A surface that mixes hydrocarbon with charge poses a double problem: a binder must cover the greasy side chains without stranding the charged ones away from water. The largely helical site considered here is such a surface. It belongs to an ArnR1-like winged helix-turn-helix domain-containing protein from an unclassified Methanothrix, and the binder is a nanobody. Nothing has been measured: all structures and all changes in binding are a model's predictions.

The target sequence, possibly one domain of the protein: MSLKRDKLDIICEILQRCVDGATKTSIVYKVNLNFRTVNPYLDLLMARGFLEMVPGSVKFYKTSPKGMKLLDELRSINADLKEIAESELVP

The starting nanobody: DVQLVESGGGVVQPGGSLRLSCVASGYTGFILYYGWYRQAPGKEREKVAHIGLLFPGEYADSAKGRFTISRDESKNTVYLQMNSLRPEDTAAYYCRAIRAKGGKSYWGQGTLVTVSS

The predicted pose of the binder on its target:
Amino acid sequence: MSLKRDKLDIICEILQRCVDGATKTSIVYKVNLNFRTVNPYLDLLMARGFLEMVPGSVKFYKTSPKGMKLLDELRSINADLKEIAESELVP
Amino acid sequence: DVQLVESGGGVVQPGGSLRLSCVASGYTGFILYYGWYRQAPGKEREKVAHIGLLFPGEYADSAKGRFTISRDESKNTVYLQMNSLRPEDTAAYYCRAIRAKGGKSYWGQGTLVTVSS
Repeated sequence: MSLKRDKLDIICEILQRCVDGATKTSIVYKVNLNFRTVNPYLDLLMARGFLEMVPGSVKFYKTSPKGMKLLDELRSINADLKEIAESELVP
Repeated sequence: DVQLVESGGGVVQPGGSLRLSCVASGYTGFILYYGWYRQAPGKEREKVAHIGLLFPGEYADSAKGRFTISRDESKNTVYLQMNSLRPEDTAAYYCRAIRAKGGKSYWGQGTLVTVSS
């Protein structure tokens, strides 16, 4: 992952895919990542309360109400503003 | 709509420490990123450090090893811990926030840091 704007796109995609619940395998496949790359994102989103693990015979990841709000807000960012925000993050 | 109020500036001797605070208010939702910037007299404003909602702090070369940025979501506050201060760190320090909703950028009014003997 070489571009910072790709990180926000990945976050949005994971949150979107998990709205109705998704397995890690489904997330990896749908987001076009690998298991090693996806784990840091899942851990971070769960640590911040945006994603929840639903217990059961198979582990499901579900976007929390807080995560739904973040997803909605991130979708309101237009390309010009997102590019400016990303560039301000590089010293 | 986002209001940023910096505090913690002052006069300190070389080698000393200061902790800057920036309190964000007047919004709902998430602040995607905070940044600390500084501007010395007659110089261009420069980025010192930034920290994301989901991503760790990053630093300009001039700040690495001496300054630490952190955020406390429960207080809507971002901090800049400045250690081993030098006369070259003398500047007005500004807080910047980028709101997740709409990606718009907001600036504080600044706090003065003077490093002199």

Residues are numbered sequentially along each chain, not by an antibody scheme. Every replacement is in the nanobody, and each mutant is built on and compared with the incumbent, the best design so far.

With L54G/F55L/E58G, predicted affinity decreases sharply, and the model cannot place the nanobody reliably. In the incumbent's CDR2, Leu54 rests on target Ile11, Leu44 and Phe50, Phe55 lies against target Lys7, and Glu58 only grazes target Pro91. Glycine has no side chain to cover the hydrophobic patch and also loosens the loop, either of which could contribute.

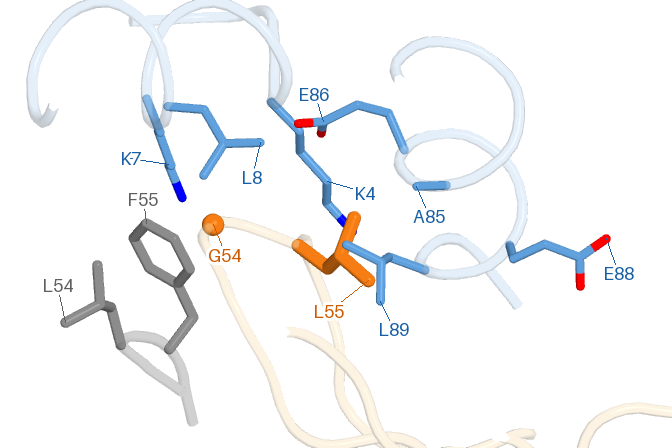
L54G and F55L laid onto the incumbent's pose near target Lys7, Leu8 and Leu89, with old side chains gray, new ones orange and target residues blue. Each close-up shows one of several predicted models, with close polar atoms joined by dashes; the text follows the consensus of the predictions, so the two can differ.

G29S/F30L brings a large decrease in predicted affinity, with no dependable pose. In CDR1, Gly29 is marginal to the interface, but Phe30 packs against target Phe50, Lys66, Lys69, Leu70 and Glu73, and its backbone hydrogen-bonds to that glutamate. A flat ring can cover both hydrophobic residues and the carbon stems of charged ones, which leucine may do less well.

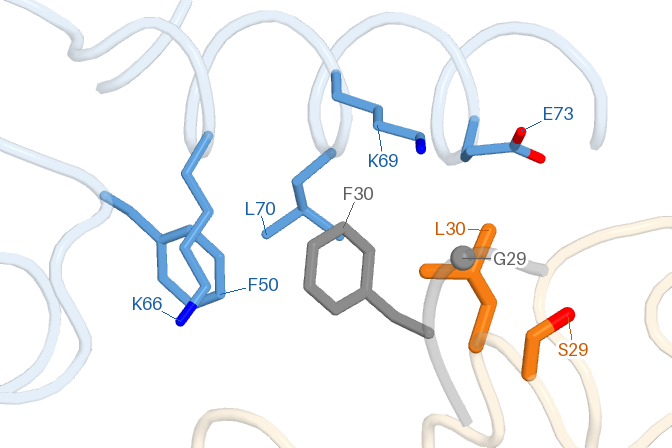
G29S and F30L beside target Phe50, Lys66, Lys69, Leu70 and Glu73.

For F30H/L32M, predicted affinity decreases steeply and the binding mode becomes uncertain. Histidine keeps a ring at CDR1 position 30, but a smaller, more polar one. Methionine also replaces the nanobody leucine that touches target Leu8, so the blame cannot be apportioned.

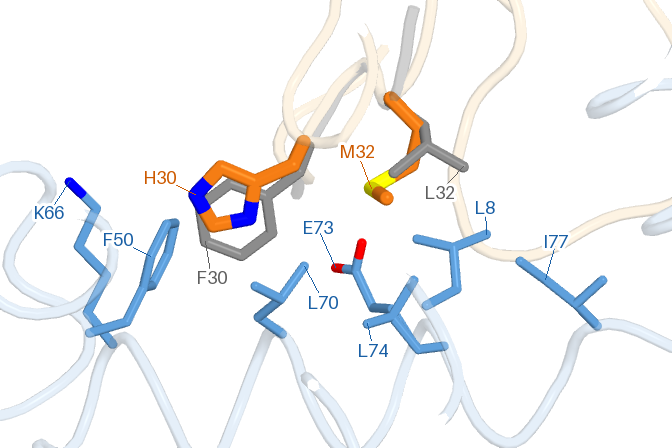
F30H and L32M laid onto the incumbent's pose near target Leu8, Phe50, Leu70 and Glu73.

G29Y/G103V greatly decreases predicted affinity, leaving no well-defined complex. The nanobody's Gly29 only brushes target Lys69 and Glu73, and Gly103 in CDR3 brushes target Ile77 and Leu81. Such light contacts do not explain the loss; crowding or altered loop shape might.

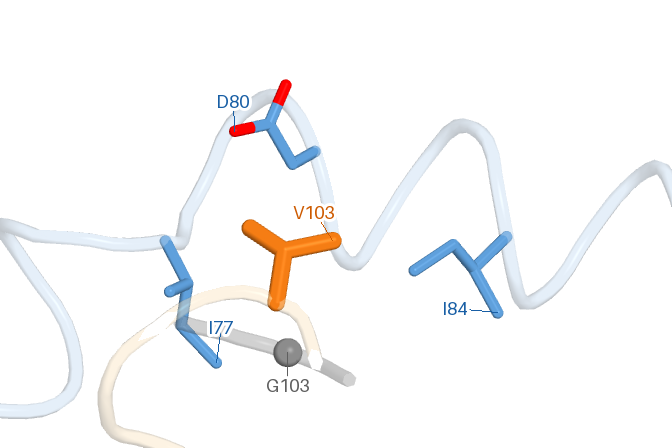
G103V with target Ile77, Asp80 and Ile84.

Predicted affinity decreases heavily with F30M/F55V, and the pose is unresolved. The nanobody gives up both the ring beside target Phe50 and Leu70 and the ring against target Lys7. Flexible methionine and short valine preserve hydrophobicity, which suggests that shape matters in at least one of these places.

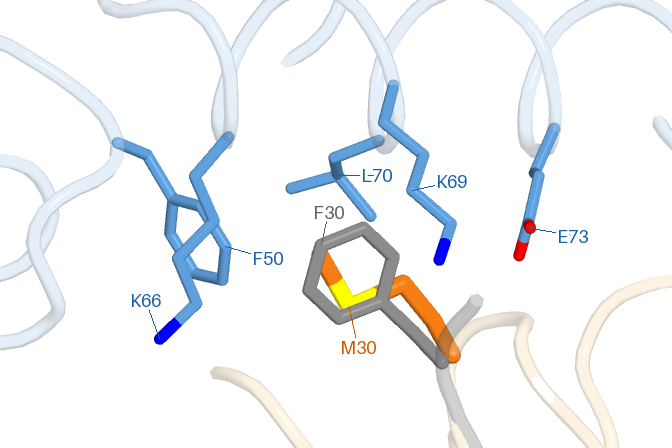
F30M among target Phe50, Lys66, Lys69, Leu70 and Glu73.

With L54F/F55Y/G103R, predicted affinity increases, and this mutant becomes the incumbent. In CDR2, Phe54 keeps the leucine's partners and adds target Leu8 and Leu70, plausibly filling the hydrophobic patch more completely. Tyr55 moves from target Lys7 to Leu89, Val90 and Pro91, and hydrogen-bonds to the backbone of target Glu88. In CDR3, Arg103 bonds to the backbone of target Leu74. The pose shifts: nanobody Ile98 gains target Ile84, while nanobody Leu32 and Tyr33 lose target Leu8 and Leu89, respectively. The gain belongs to the replacements as a set.

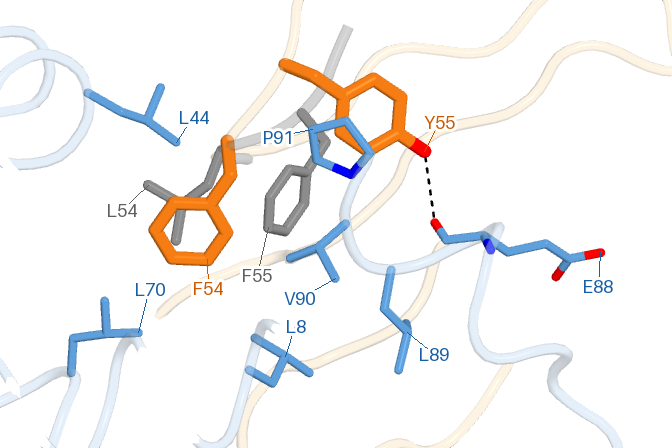
L54F and F55Y with target Leu8, Leu44, Leu70 and Glu88 through Pro91.

F30S/L53F/F54L produces a large decrease in predicted affinity and no credible placement. The nanobody loses the ring at 30 and the broader coverage at 54. It also enlarges Leu53, which sits on target Phe50 and Leu70 with its backbone bonded to target Arg48. All three changes disturb packing around the same target phenylalanine.

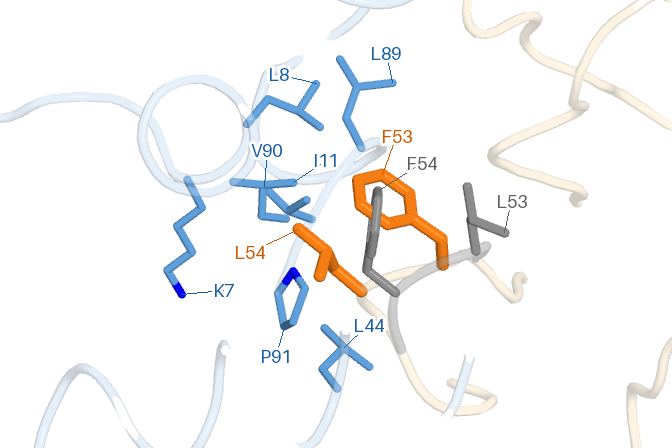
L53F and F54L laid onto the incumbent's pose near target Lys7, Leu8, Ile11 and Leu44.

Y33F/H50R increases predicted affinity and is carried forward. In CDR1, Tyr33 lay against target Glu88, whereas Phe33 has no steady partner. In CDR2, Arg50 just reaches target Val90, where histidine made no lasting contact. These changes explain little, and the benefit may be indirect. Nanobody Leu32 regains target Leu8, and Phe54 adds target Leu45 and a backbone hydrogen bond to target Lys7. Against this, nanobody Leu53 loses target Leu70, and Tyr55 loses target Val90 and its bond to Glu88.

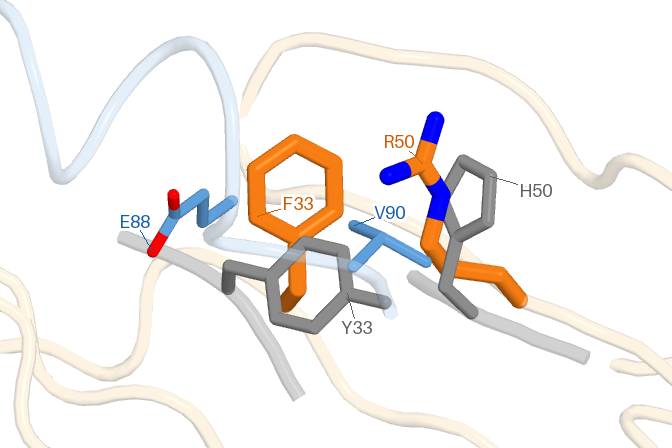
Y33F and H50R near target Glu88 and Val90.

Under A100G/G102D, predicted affinity decreases markedly. Both replacements are in CDR3, where position 100 makes only light contacts before and after. Gly102 hydrogen-bonds through its backbone to target Ser76, but Asp102 finds no stable partner. As the pose shifts, nanobody Phe30 gains packing on target Glu73 while Lys101 loses it, Leu32 leaves target Leu8, and Arg103 loses its bond to target Leu74. A rearranged loop is a plausible cause.

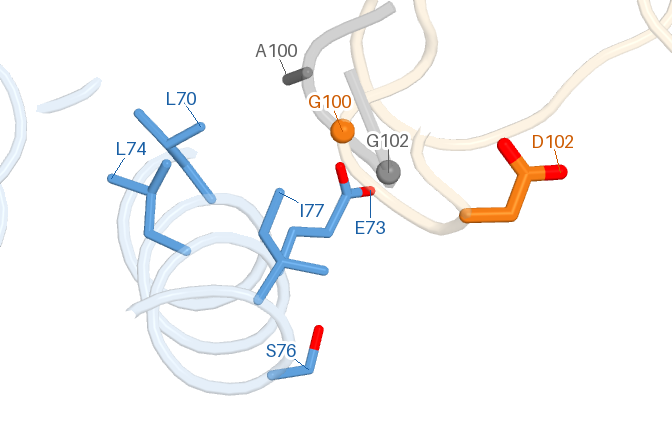
A100G and G102D beside target Leu70, Glu73, Leu74, Ser76 and Ile77.

Predicted affinity increases with K101R/R103G, making it the new incumbent. In CDR3, Arg101 keeps the lysine's packing on target Glu73 and adds a salt bridge to target Asp72, a pairing suited to its long reach and broad guanidinium group. Restoring Gly103 surrenders the arginine's contacts with target Leu74, Ala85 and Leu89, which are evidently dispensable here. The pose adjusts so that nanobody Phe33 meets target Ala85, Arg50 bonds to that alanine's backbone, and Tyr55 bonds to target Asp6. Either replacement could drive the gain.

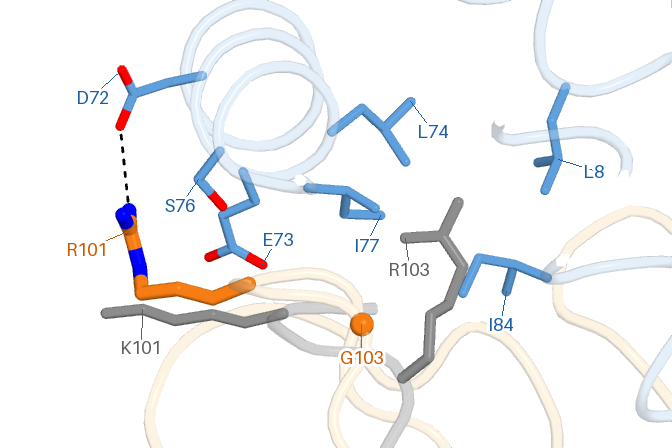
K101R and R103G with target Asp72, Glu73, Leu74, Ile77 and Ile84.

F33Y/R96K decreases predicted affinity. The nanobody's Phe33 now packs on target Ile84, Ala85 and Glu88, and tyrosine fails to hold these contacts, perhaps because its hydroxyl fits poorly there. Lys96 in CDR3 preserves the arginine's salt bridge to target Glu88. Nanobody Arg50 and Tyr55 both lose their hold on target Ala85, so the damage appears to center on that residue.

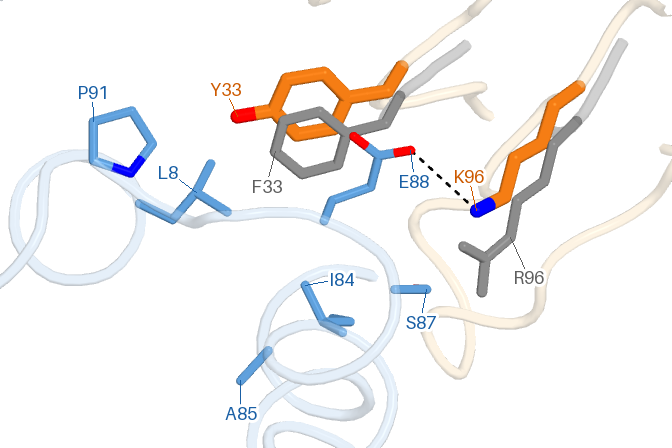
F33Y and R96K near target Ile84, Ala85 and Glu88.

Y59F/G102E leaves predicted affinity essentially unchanged, and the incumbent stays. Either ring at CDR2 position 59 merely skims target Val90. Nanobody Glu102 retains the backbone bond to target Ser76, so this position requires neither glycine nor the absence of negative charge.

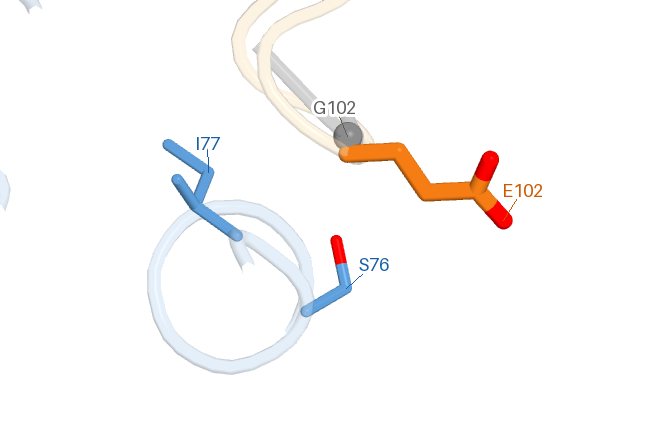
G102E beside target Ser76 and Ile77.

For G29Q/Y55W/Y59F, predicted affinity decreases. Nanobody Trp55 still covers target Lys7, Leu8 and Ala85 but lacks the tyrosine's hydrogen bond to target Asp6. Gln29 makes no steady contact, and Phe59 remains peripheral. Nanobody Phe30 and Ala100 lose, respectively, a backbone bond and packing with target Glu73. New contacts, from nanobody Tyr27, Leu32 and Lys47 to target Glu73, Leu81 and Leu89 in turn, apparently do not compensate.

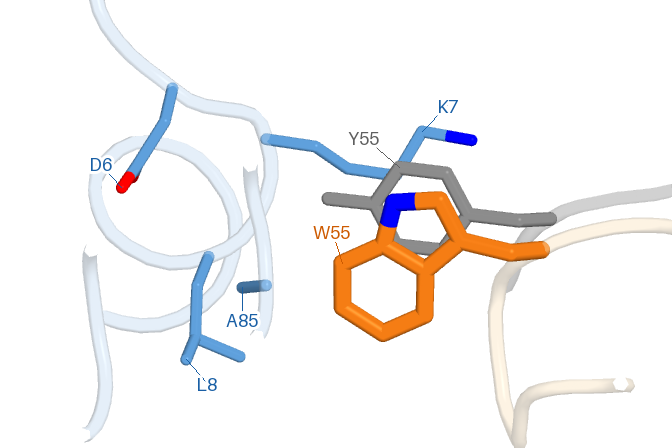
Y55W with target Asp6, Lys7, Leu8 and Ala85.

A severe decrease in predicted affinity follows F30S/R50H, and no pose can be trusted. Serine is too small to cover the target surface beneath the nanobody's Phe30. Histidine probably lacks the reach of the nanobody's Arg50, which bonds to target Ala85 and lies along target Glu88, Leu89 and Val90. Earlier incumbents docked with histidine here, casting more suspicion on the serine.

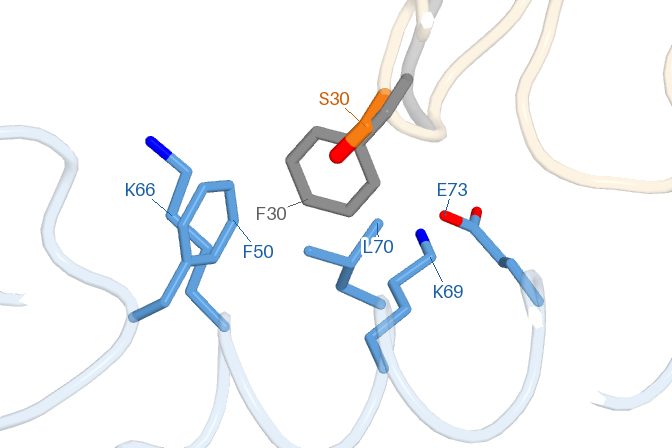
F30S among target Phe50, Lys66, Lys69, Leu70 and Glu73.

G29Q/L32P/Y55I decreases predicted affinity drastically, without a settled binding mode. Proline constrains the CDR1 backbone where Leu32 contacts target Leu8 and Leu74. Isoleucine at 55 offers neither a ring for target Lys7 nor a hydroxyl for target Asp6. The preceding mutant with Gln29 still docked, so that replacement alone is an unlikely cause.

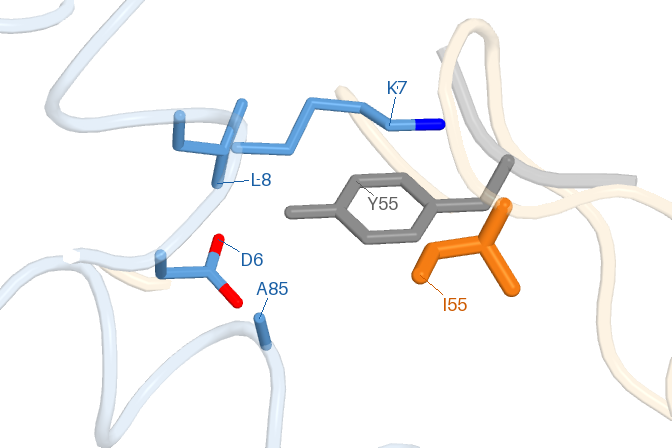
Y55I laid onto the incumbent's pose beside target Asp6, Lys7, Leu8 and Ala85.

With R101P/G102S, predicted affinity decreases sharply and the model finds no convincing complex. Proline cannot form the salt bridge to target Asp72. It may also distort the adjoining CDR3 backbone, which bonds to target Ser76.

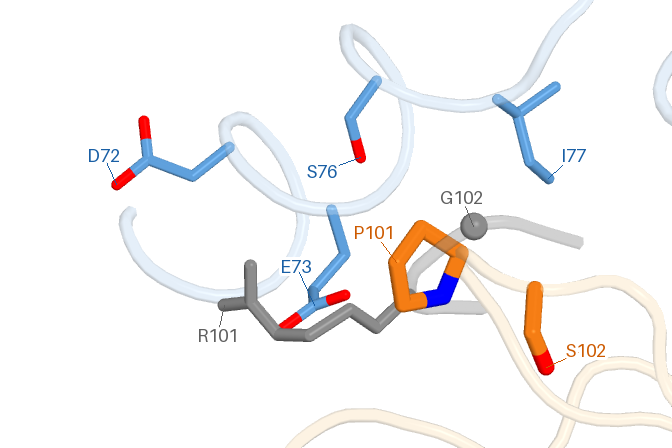
R101P and G102S near target Asp72, Glu73, Ser76 and Ile77.

F30Y/F54L/Y55F gives a large decrease in predicted affinity. The pose remains interpretable, and nanobody Tyr30 keeps much of the phenylalanine's footing, though not its packing on target Lys66 and Glu73. Nanobody Leu54 loses target Leu8, Leu45, Leu70 and the backbone bond to Lys7, while Phe55 loses target Asp6 and Ala85. Nanobody Arg50 gains target Glu86, but Ala100 leaves target Glu73. Individually conservative replacements together thin the interface.

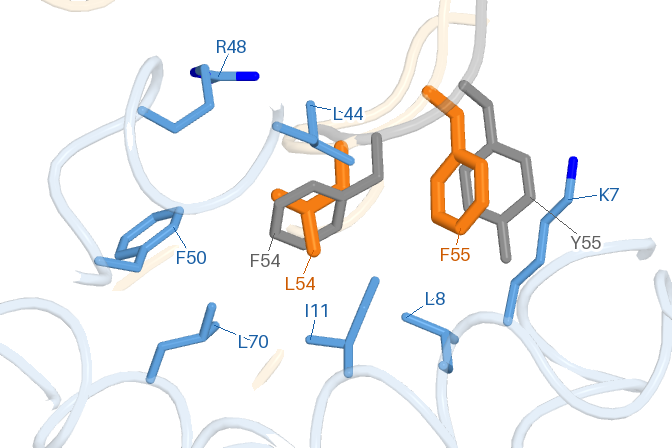
F54L and Y55F with target Lys7, Leu8, Ile11, Leu44, Phe50 and Leu70.

Predicted affinity decreases greatly with R50N/F54I/R101L, and the nanobody's position becomes indeterminate. It trades the ring on the hydrophobic patch for a smaller branched side chain and loses the arginines that engage target Ala85 and Asp72. Any of these losses could matter.

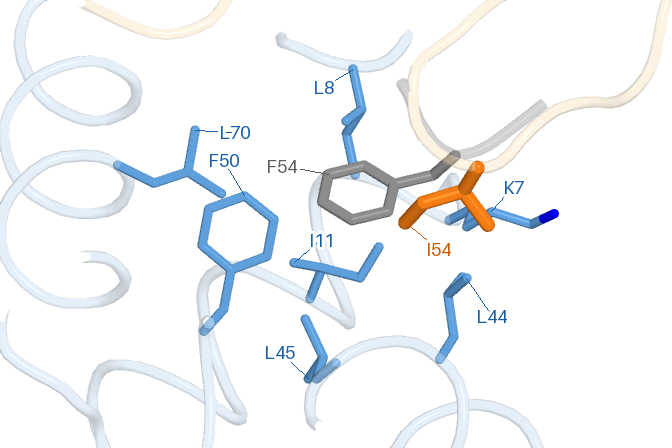
F54I laid onto the incumbent's pose among target Leu8, Ile11, Leu44, Leu45, Phe50 and Leu70.

R50Y/R101E decreases predicted affinity. Nanobody Tyr50 exchanges the bond to target Ala85 for bonds to the backbone of target Glu88 and Leu89, and framework Lys47 gains one to target Val90. Nanobody Glu101 still packs on target Glu73, but it forfeits the salt bridge to target Asp72 and brings like charges together. Repulsion is a likely, though not isolated, cause.

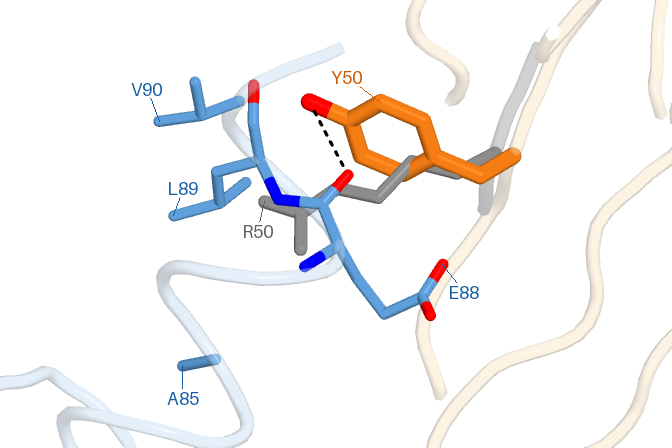
R50Y beside target Ala85, Glu88, Leu89 and Val90.

The best design is therefore the incumbent established by K101R/R103G. It differs from the start by Y33F/H50R/L54F/F55Y/K101R, and has a confidently modelled interface and much higher predicted affinity.

Its sequence: DVQLVESGGGVVQPGGSLRLSCVASGYTGFILFYGWYRQAPGKEREKVARIGLFYPGEYADSAKGRFTISRDESKNTVYLQMNSLRPEDTAAYYCRAIRARGGKSYWGQGTLVTVSS

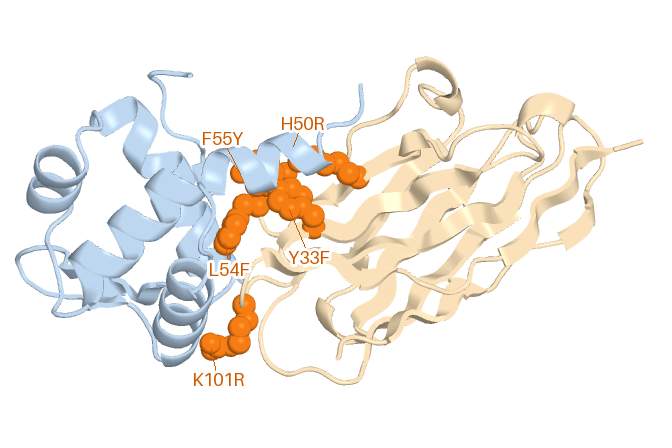
The whole final complex, with the target pale blue, the nanobody pale orange and side chains that differ from the start as orange spheres.

For this target, the predictions favor aromatic rings on the hydrophobic surface and matched polar groups around it, although no replacement was tested alone. The nanobody's Phe30 covers target Phe50, Leu70 and the neighboring lysine stems, while its Phe54 covers target Leu8, Ile11, Leu44 and Leu45, with Leu32 and Leu53 alongside. Nanobody position 55 favors tyrosine, whose ring lies on target Lys7 and whose hydroxyl can serve target Asp6. Position 33 favors phenylalanine against target Ile84 and Ala85.

At the rim, the favored nanobody residues are Arg101 for target Asp72, Arg96 and framework Tyr37 for target Glu88, and Arg50 and Lys47 for the backbone near the target's C-terminus. Position 102 contributes through its backbone and tolerates glutamate, while glycine suffices at 103. The predictions argue against replacing the rings at nanobody positions 30, 54 and 55 with aliphatic or small side chains, against proline at 32 or 101, and against negative charge at 101, beside the target's acidic pair.